Refining a minibinder against a DUF2513 domain-containing protein

The binder covers a patch of a DUF2513 domain-containing protein from Lactobacillaceae where the exposed edge of a beta hairpin runs beside a cluster of isoleucines, with a tyrosine and several acidic side chains at the rim. Every binding outcome here is computed from predicted structures, and neither structures nor outcomes are measured.

Target sequence: MKLDHDCVRAILIWVESNVPVGNPRYTDELIDDLKSKWTEAEIIYCVAQLGEANLLDGGAVIQGGAIVINQVNKLTWKGHEYLDNIRDDGIWKETKATVFSKVGNASLSIISSLAAKLIETKLGL

Starting binder, 67 residues: MRLYVLKVDDGEYVLYDDDADEPLAFDADGNLIEPSEDNVSKINAPTEEDAVRLARRFLPKFEIVEQ

Computed backbone of the complex, before any changes:
């Protein structure tokens, strides 16, 4: 299953907006809020990849092919950095246009770097 | 098939059916898979009630029985 970068972004925004410090949320609440746009399988896959990549603390992960269900605790520091680069709708739209129309797909690292460069340009740096 | 959750540590649950002698494993789609040494499915939840609710969400093909 391909990693949907729009789904990834929506998950990170959801966690930032809906999971207060010290008050974890369950993964089914996240799925319920996002399932109008993505299938439950796509959302679970993105949550698992974000956990594996250490952008998300908790959620649902795959270990040896078996699902392990956790509470959603918080964005990690790495998750906050990625989201900060791509949270602006204008930056995200331009980043996607640069990456996806020209090469079809890119890693989170490449996407984050391009968004950061675009932010720097807009700040006159 | 009827499943129940079993507490194995504080805040940690595994899944059994009525006839199983060992914990079960499920993939991300909620399909039963062959367990191995380190790949049984687990639910980390503060209470059994929360574990049952999460099991019902992720394993909709099965009946989750409360004890």
């Amino acid at each position: 299953m391909k990693l949907d970068h729009d789904c990834v972004r929506a998950i990170l925004i959801w966690v930032e907006s809906n999971v207060p410090v010290g008050n974890p949320r369950y993964t089914d609440e996240l799925i319920d809020d996002l399932k109008s746009k993505w299938t439950e399988a796509e959302i679970i896959y993105c949550v698992a990849q974000l956990g594996e990549a250490n952008l998300l603390d908790g959620g649902a992960v795959i270990q040896g092919g078996a699902i392990v269900i956790n509470q959603v605790n918080k964005l990690t520091w790495k998750g906050h950095e990625y989201l900060d680069n791509i949270r602006d709708d204008g930056i995200w739209k331009e980043t996607k246009a640069t990456v996806f129309s020209k090469v079809g797909n890119a890693s989170l690292s490449i996407i984050s770097s391009l968004a950061a460069k675009l932010i720097e340009t807009k700040l006159g740096l | 098939m009827r499943l129940y959750v079993l507490k194995v540590d504080d805040g940690e649950y595994v899944l059994y059916d009525d006839d199983a002698d060992e914990p079960l494993a499920f993939d991300a789609d909620g399909n039963l898979i062959e367990p191995s040494e380190d790949n049984v499915s687990k639910i980390n939840a503060p209470t059994e009630e929360d574990a049952v609710r999460l099991a019902r969400r992720f394993l909709p093909k099965f009946e989750i029985v409360e004890q």

At the outset, binder Phe26, Lys42 and Asn44 pair their backbones with target Ile67 and Ile69 on the hairpin edge. The binder's first helix lays Leu54 and Phe58 on the adjacent hydrophobic surface, while its Arg53 and Arg57 form salt bridges with the acidic rim. Each mutant is made from the baseline, meaning the best design so far, and compared with it.

The Asp27 to Ile mutant shows greatly reduced predicted binding. This binder loop aspartate only grazes target Gly65 and Ile67, yet with isoleucine the binder cannot be placed reliably. Such faint contacts do not explain the loss.

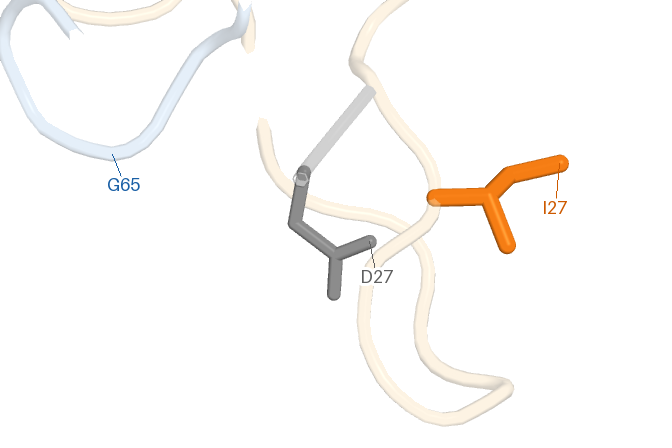
Binder Asp27 to Ile, overlaid on the earlier pose near target Gly65, with the old side chain gray, the new one orange and the target blue. Only one of the repeated predictions is pictured each time, with dashes for its possible hydrogen bonds; the text goes by what most predictions agree on, which may be fewer bonds.

Pro46 to Asn with Phe62 to Tyr is predicted to be strongly affinity-enhancing. The loop proline rests against target Tyr26, whereas asparagine hydrogen-bonds to it through both backbone and side chain, and binder Ala45 now packs there too. Position 62 has no lasting contact before or after, so Asn46 is the likelier contributor, though the pair is not separated. Both edits enter the baseline.

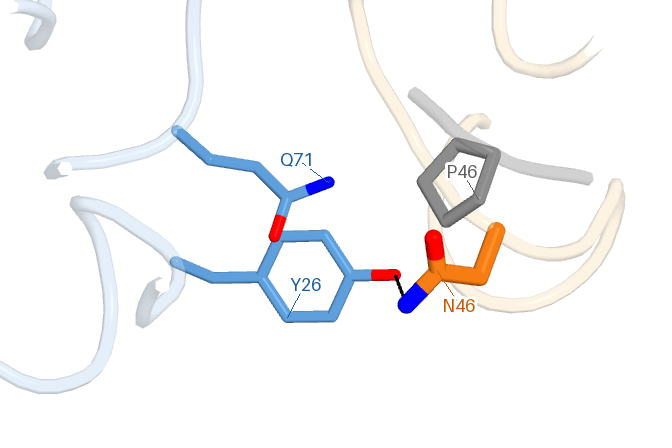
Binder Pro46 to Asn, with target Tyr26 and Gln71.

Taken alone, Asp50 to Trp is expected to bind far less tightly than the baseline. From the first helix, the aspartate hydrogen-bonds to target Tyr26 and packs against it. Tryptophan gives no dependable pose, plausibly because it removes that carboxylate and adds bulk.

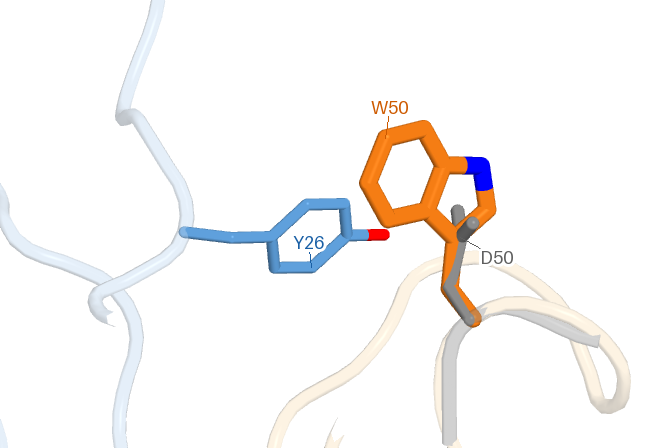
Binder Asp50 to Trp, overlaid on the earlier pose beside target Tyr26.

Where Asp27 to Ser and Ser41 to Phe are made together, predicted affinity falls sharply. Position 27 stays marginal to the interface. Loop residue 41 trades a hydrogen bond to the backbone of target Ile67 for ring packing on Ile67 and Ile69. Target Ile67 also switches backbone partner from binder Phe26 to Lys42, suggesting disturbed pairing, for which either edit could be responsible.

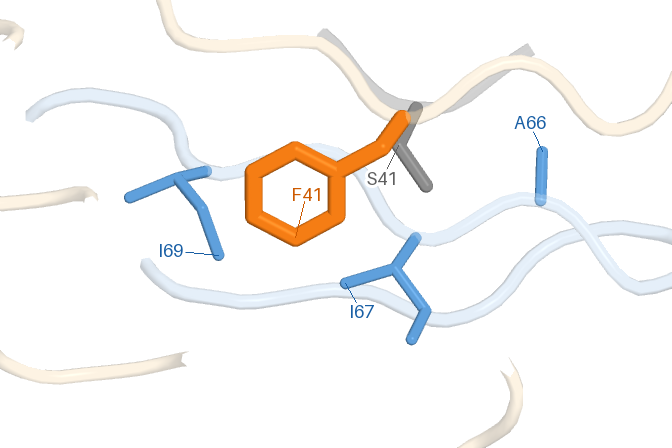
Binder Ser41 to Phe, with target Ala66, Ile67 and Ile69.

Leu54 to Tyr gives what is predicted to be a much poorer binder. The helix leucine fits against target Tyr26 and Asp28, and the mutant has no convincing docked arrangement. A longer, rigid ring probably lacks room there.

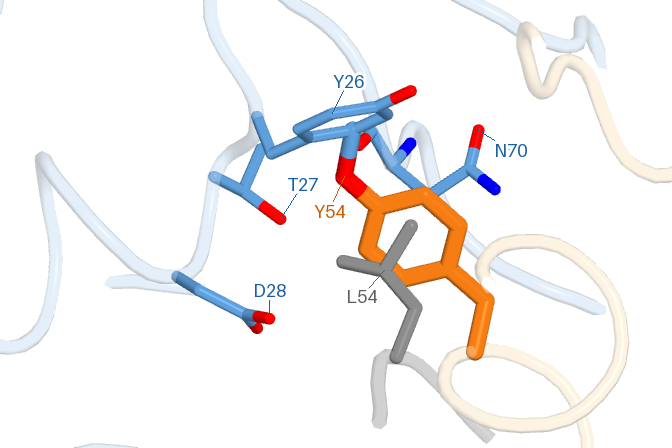
Binder Leu54 to Tyr, with target Tyr26, Thr27, Asp28 and Asn70.

For Asp50 to Lys, the computed call is greatly weakened binding. Lysine makes a salt bridge with target Asp28, and binder Arg53 gains one with Asp32, but binder positions 46 and 50 lose their hydrogen bonds to target Tyr26. Together with the tryptophan result, this suggests that holding the tyrosine matters more than extra charge pairing.

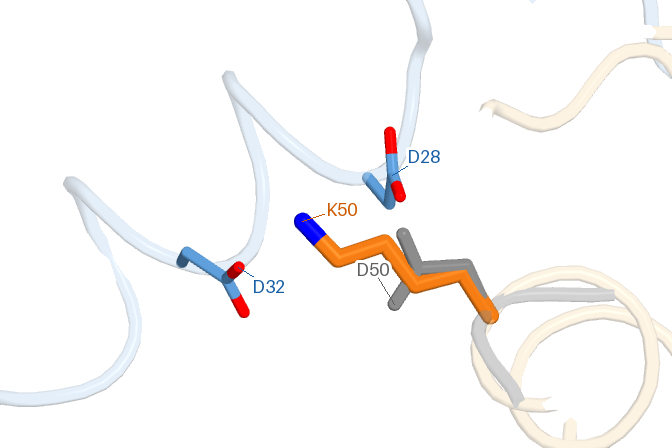
Binder Asp50 to Lys, with the old binder overlaid on the new pose near target Asp28 and Asp32.

The Ser41 to Tyr mutant shows a steep drop in modelled binding. Serine's small hydroxyl reaches the backbone of target Ile67, whereas tyrosine leaves the binder without a trustworthy pose. Its hydroxyl presumably sits too far out to make the same bond.

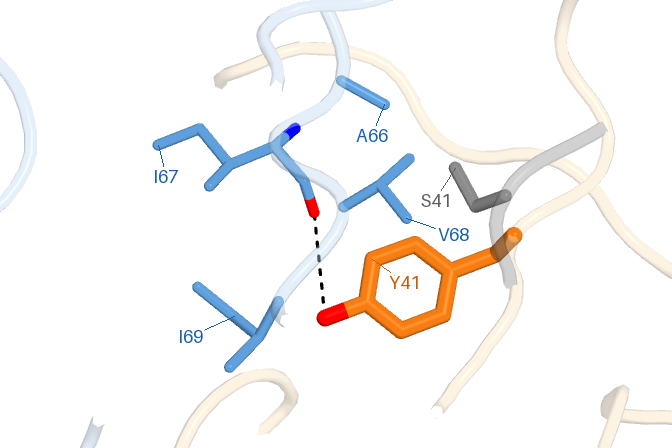
Binder Ser41 to Tyr, with target Ala66 through Ile69.

Ala28 to Ile is computed to be affinity-enhancing. The loop alanine touches target Ile62, while isoleucine reaches Ile44 and Tyr45 on a target helix, probably burying more hydrophobic surface. Binder Asn46 adds a hydrogen bond to target Gln71, although binder Ser41 and Phe58 each shed some packing. Ile28 is carried forward.

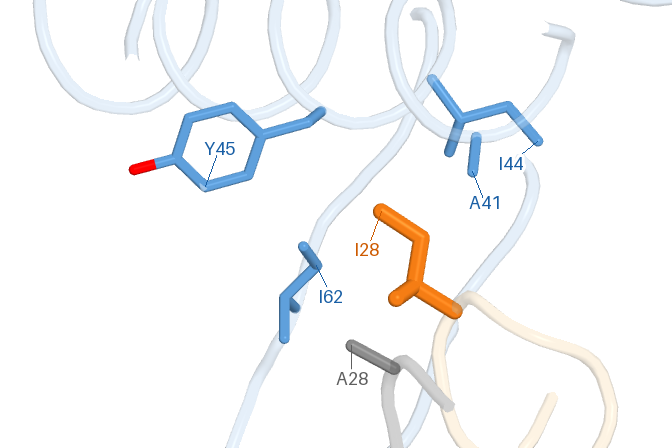
Binder Ala28 to Ile, with target Ala41, Ile44, Tyr45 and Ile62.

Taken together, Ile28 to Tyr and Asn39 to Asp are expected to bind about as tightly as the baseline. Tyrosine spreads over target Met1, Ala41, Tyr45 and Ile62, while loop residue 39 loses its hydrogen bond to the Gly64 backbone and lies against Gln63 and Gly64. A gain may offset a loss, or both edits may be neutral. Neither is kept.

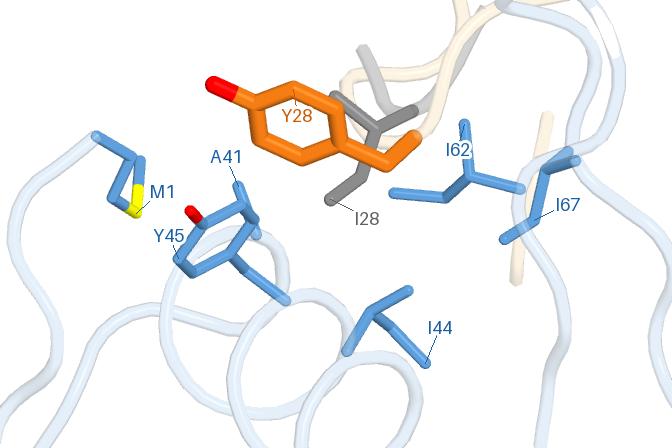
Binder Ile28 to Tyr, with target residues including Met1, Ala41, Tyr45 and Ile62.

With Ile28 to Val and Asp38 to Asn, predicted affinity is roughly preserved. Valine keeps target Ile44 but gives up Tyr45, and loop residue 38 only skims the hairpin turn either way. A smaller branched side chain seems adequate at 28, but the baseline stands.

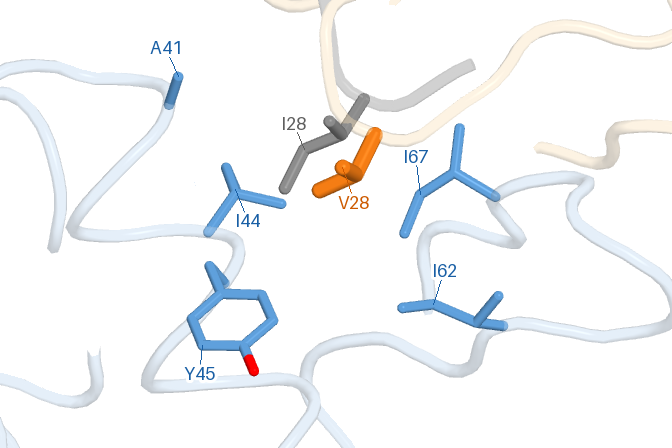
Binder Ile28 to Val, with target residues including Ile44 and Tyr45.

Ser41 to Gly yields a poorer binder in the prediction. The hydrogen bond to target Ile67 goes, and new packing by binder Phe26 on target Ile67 and Ile69 does not make up for it. Since glycine adds no bulk, the hydroxyl itself appears useful, though a looser loop could also contribute.

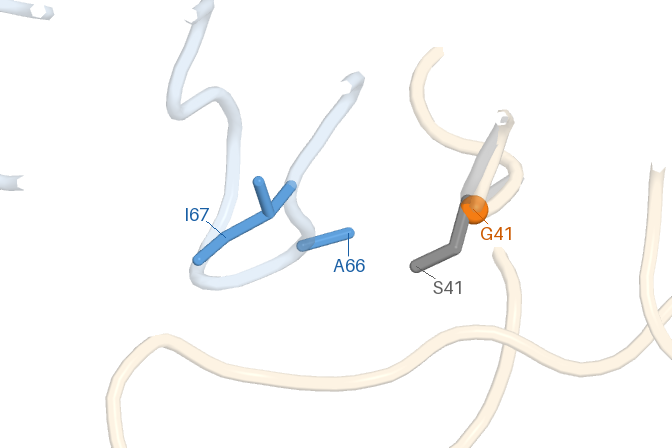
Binder Ser41 to Gly, with target Ala66 and Ile67.

For Ser41 to Trp, the prediction is much weaker binding. The indole lies on target Ile67 without serine's hydrogen bond, binder Ile33 loses target Gly65, and binder Asn39 loses its bond to Gly64. Bulk here seems to dislodge the neighbouring loop as well, which would explain why aromatics fare worse than glycine.

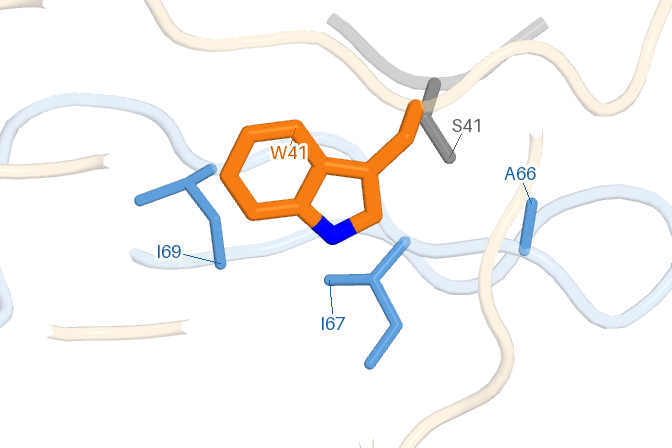
Binder Ser41 to Trp, with target Ala66, Ile67 and Ile69.

The Lys42 to Arg mutant shows essentially unchanged predicted binding. This strand residue keeps its backbone pairing with target Ile69 and adds packing on Val68. The main chain probably does the work, and lysine stays.

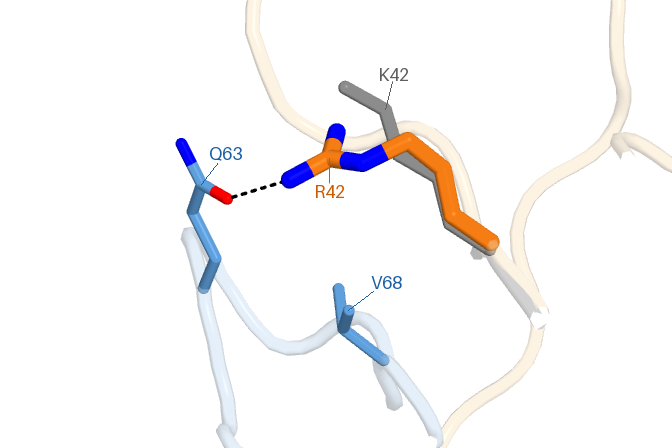
Binder Lys42 to Arg, with target Gln63 and Val68.

Ile33 to Ser is modelled as affinity-reducing. The loop isoleucine covers target Gly65 and Ala66 at the hairpin turn, whereas serine hydrogen-bonds to the Gly65 backbone. That bond, which must compete with water, is apparently worth less than the nonpolar cover.

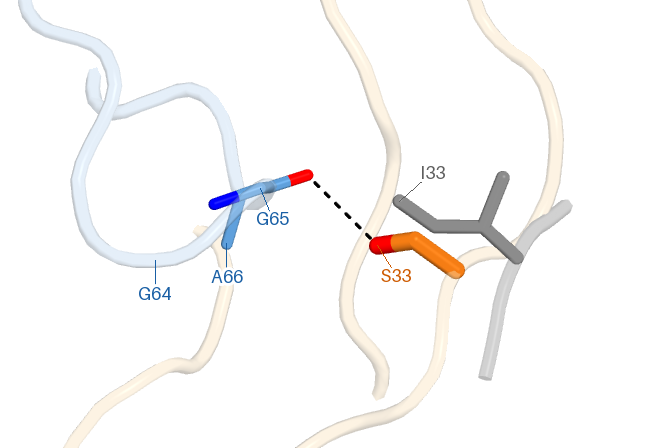
Binder Ile33 to Ser, with target Gly64, Gly65 and Ala66.

As a pair, Ser41 to Phe and Leu54 to Trp are expected to bind far less tightly. The original residues meet target Ile67 and the Tyr26 and Asp28 surface respectively, and no reliable complex emerges without them. The cost cannot be apportioned, but both sites have already responded badly to a ring.

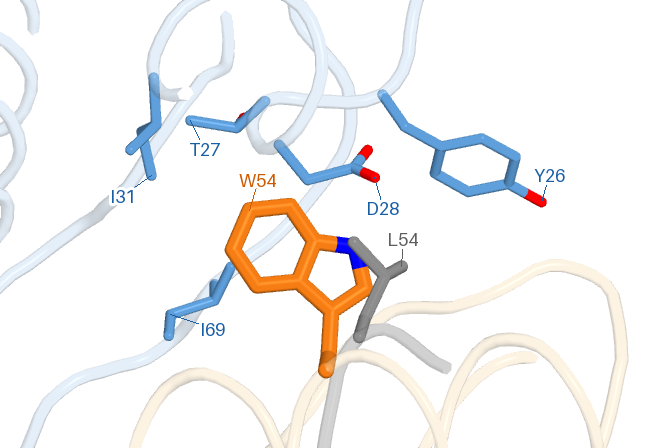
Binder Leu54 to Trp, with target residues including Tyr26, Asp28 and Ile69.

Where Asp27 to Asn joins Ala45 to Ile, computed affinity plunges. Asp27 merely brushes the hairpin, loop residue Ala45 sits against target Tyr26, and the mutant's placement is uncertain. Isoleucine may crowd the tyrosine, or the aspartate may help shape its own loop.

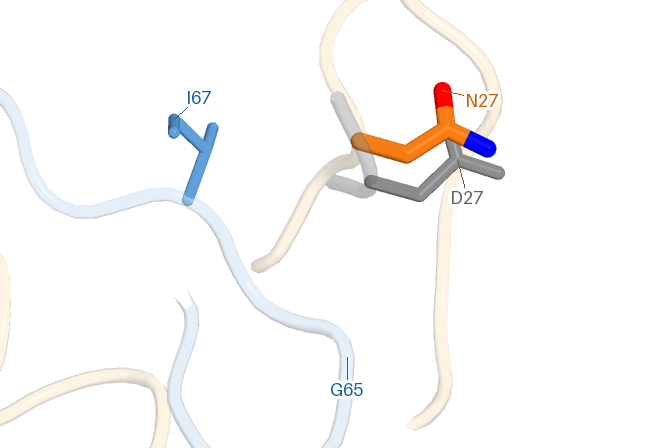
Binder Asp27 to Asn, overlaid on the earlier pose near target Gly65 and Ile67.

Ala25 to Ile makes a poorer predicted binder. A glancing contact from this loop to target Ala66 becomes real packing, but binder Asn39 loses its hydrogen bond to target Gly64. The added bulk may shift the fit around the turn.

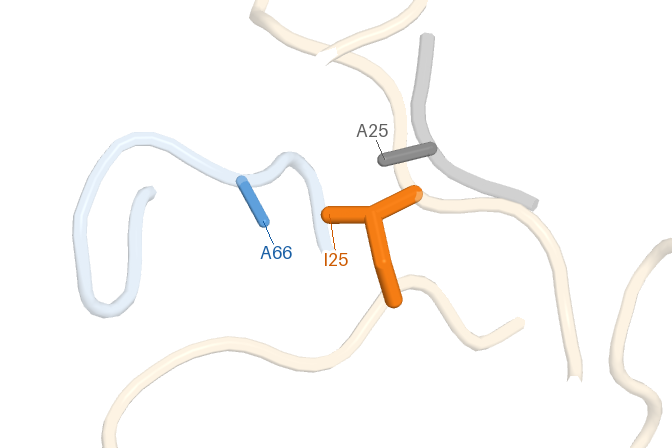
Binder Ala25 to Ile, with target Ala66.

For Phe58 to Tyr, the computed call is about unchanged binding. This helix ring keeps target Ile44 and Ile69 while losing Thr27 and Ile31, so the retained packing seems sufficient. Phenylalanine remains in the baseline.

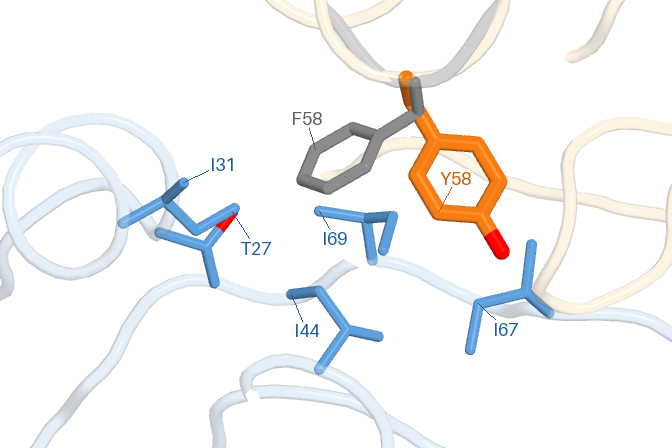
Binder Phe58 to Tyr, with target Thr27, Ile31, Ile44, Ile67 and Ile69.

The Leu6 to Glu mutant shows improved predicted binding and becomes the baseline. Neither side chain, on the binder's first strand, holds a contact with the target. Elsewhere, binder Ile28, Asn44 and Phe58 gain packing on target Ala41, Asn70 and Asp28 respectively. The effect looks indirect, and the contacts do not reveal its cause.

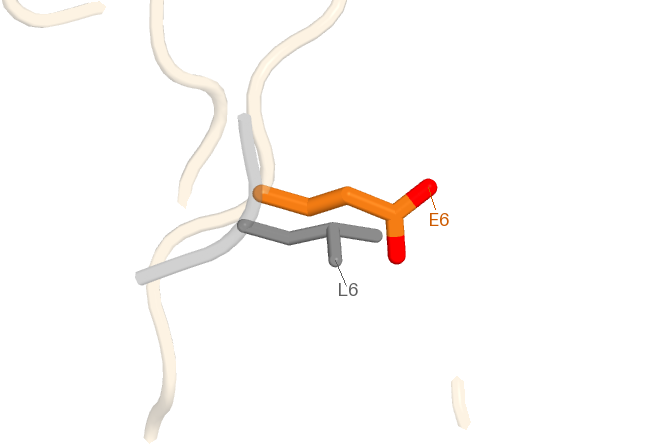
Binder Leu6 to Glu, with no target residue near enough to draw.

The best design overall combines Leu6 to Glu, Ala28 to Ile, Pro46 to Asn and Phe62 to Tyr. It has a confidently modelled interface and is predicted to bind far better than the start.

Final binder: MRLYVEKVDDGEYVLYDDDADEPLAFDIDGNLIEPSEDNVSKINANTEEDAVRLARRFLPKYEIVEQ

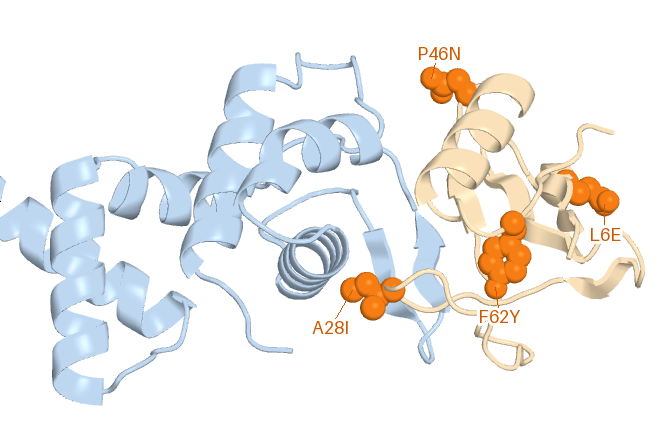
The final complex, with the target pale blue, the binder pale orange and the changed side chains as orange spheres.

The predictions favor a binder that follows the hairpin edge closely, pairing the backbones of its residues 26, 42 and 44 with target Ile67 and Ile69. Binder position 41 needs serine's small hydroxyl, and position 33 prefers nonpolar cover for the turn. Around target Tyr26, the favored binder residues are Asn46 and Asp50 for hydrogen bonds, with Ala45 and Leu54 for packing. A hydrophobic side chain larger than alanine at 28 reaches the target helix bearing Ile44, either phenylalanine or tyrosine serves at 58, and binder Arg53 and Arg57, left untested, meet the acidic rim.

The predictions disfavor aromatic rings at binder positions 41 and 54, extra bulk at 25, and trading Asp50 for a new salt bridge. Asp27 is also worth keeping, since every mutant that replaces it fares much worse. On this surface, added contact seldom repays the loss of a well-placed hydrogen bond.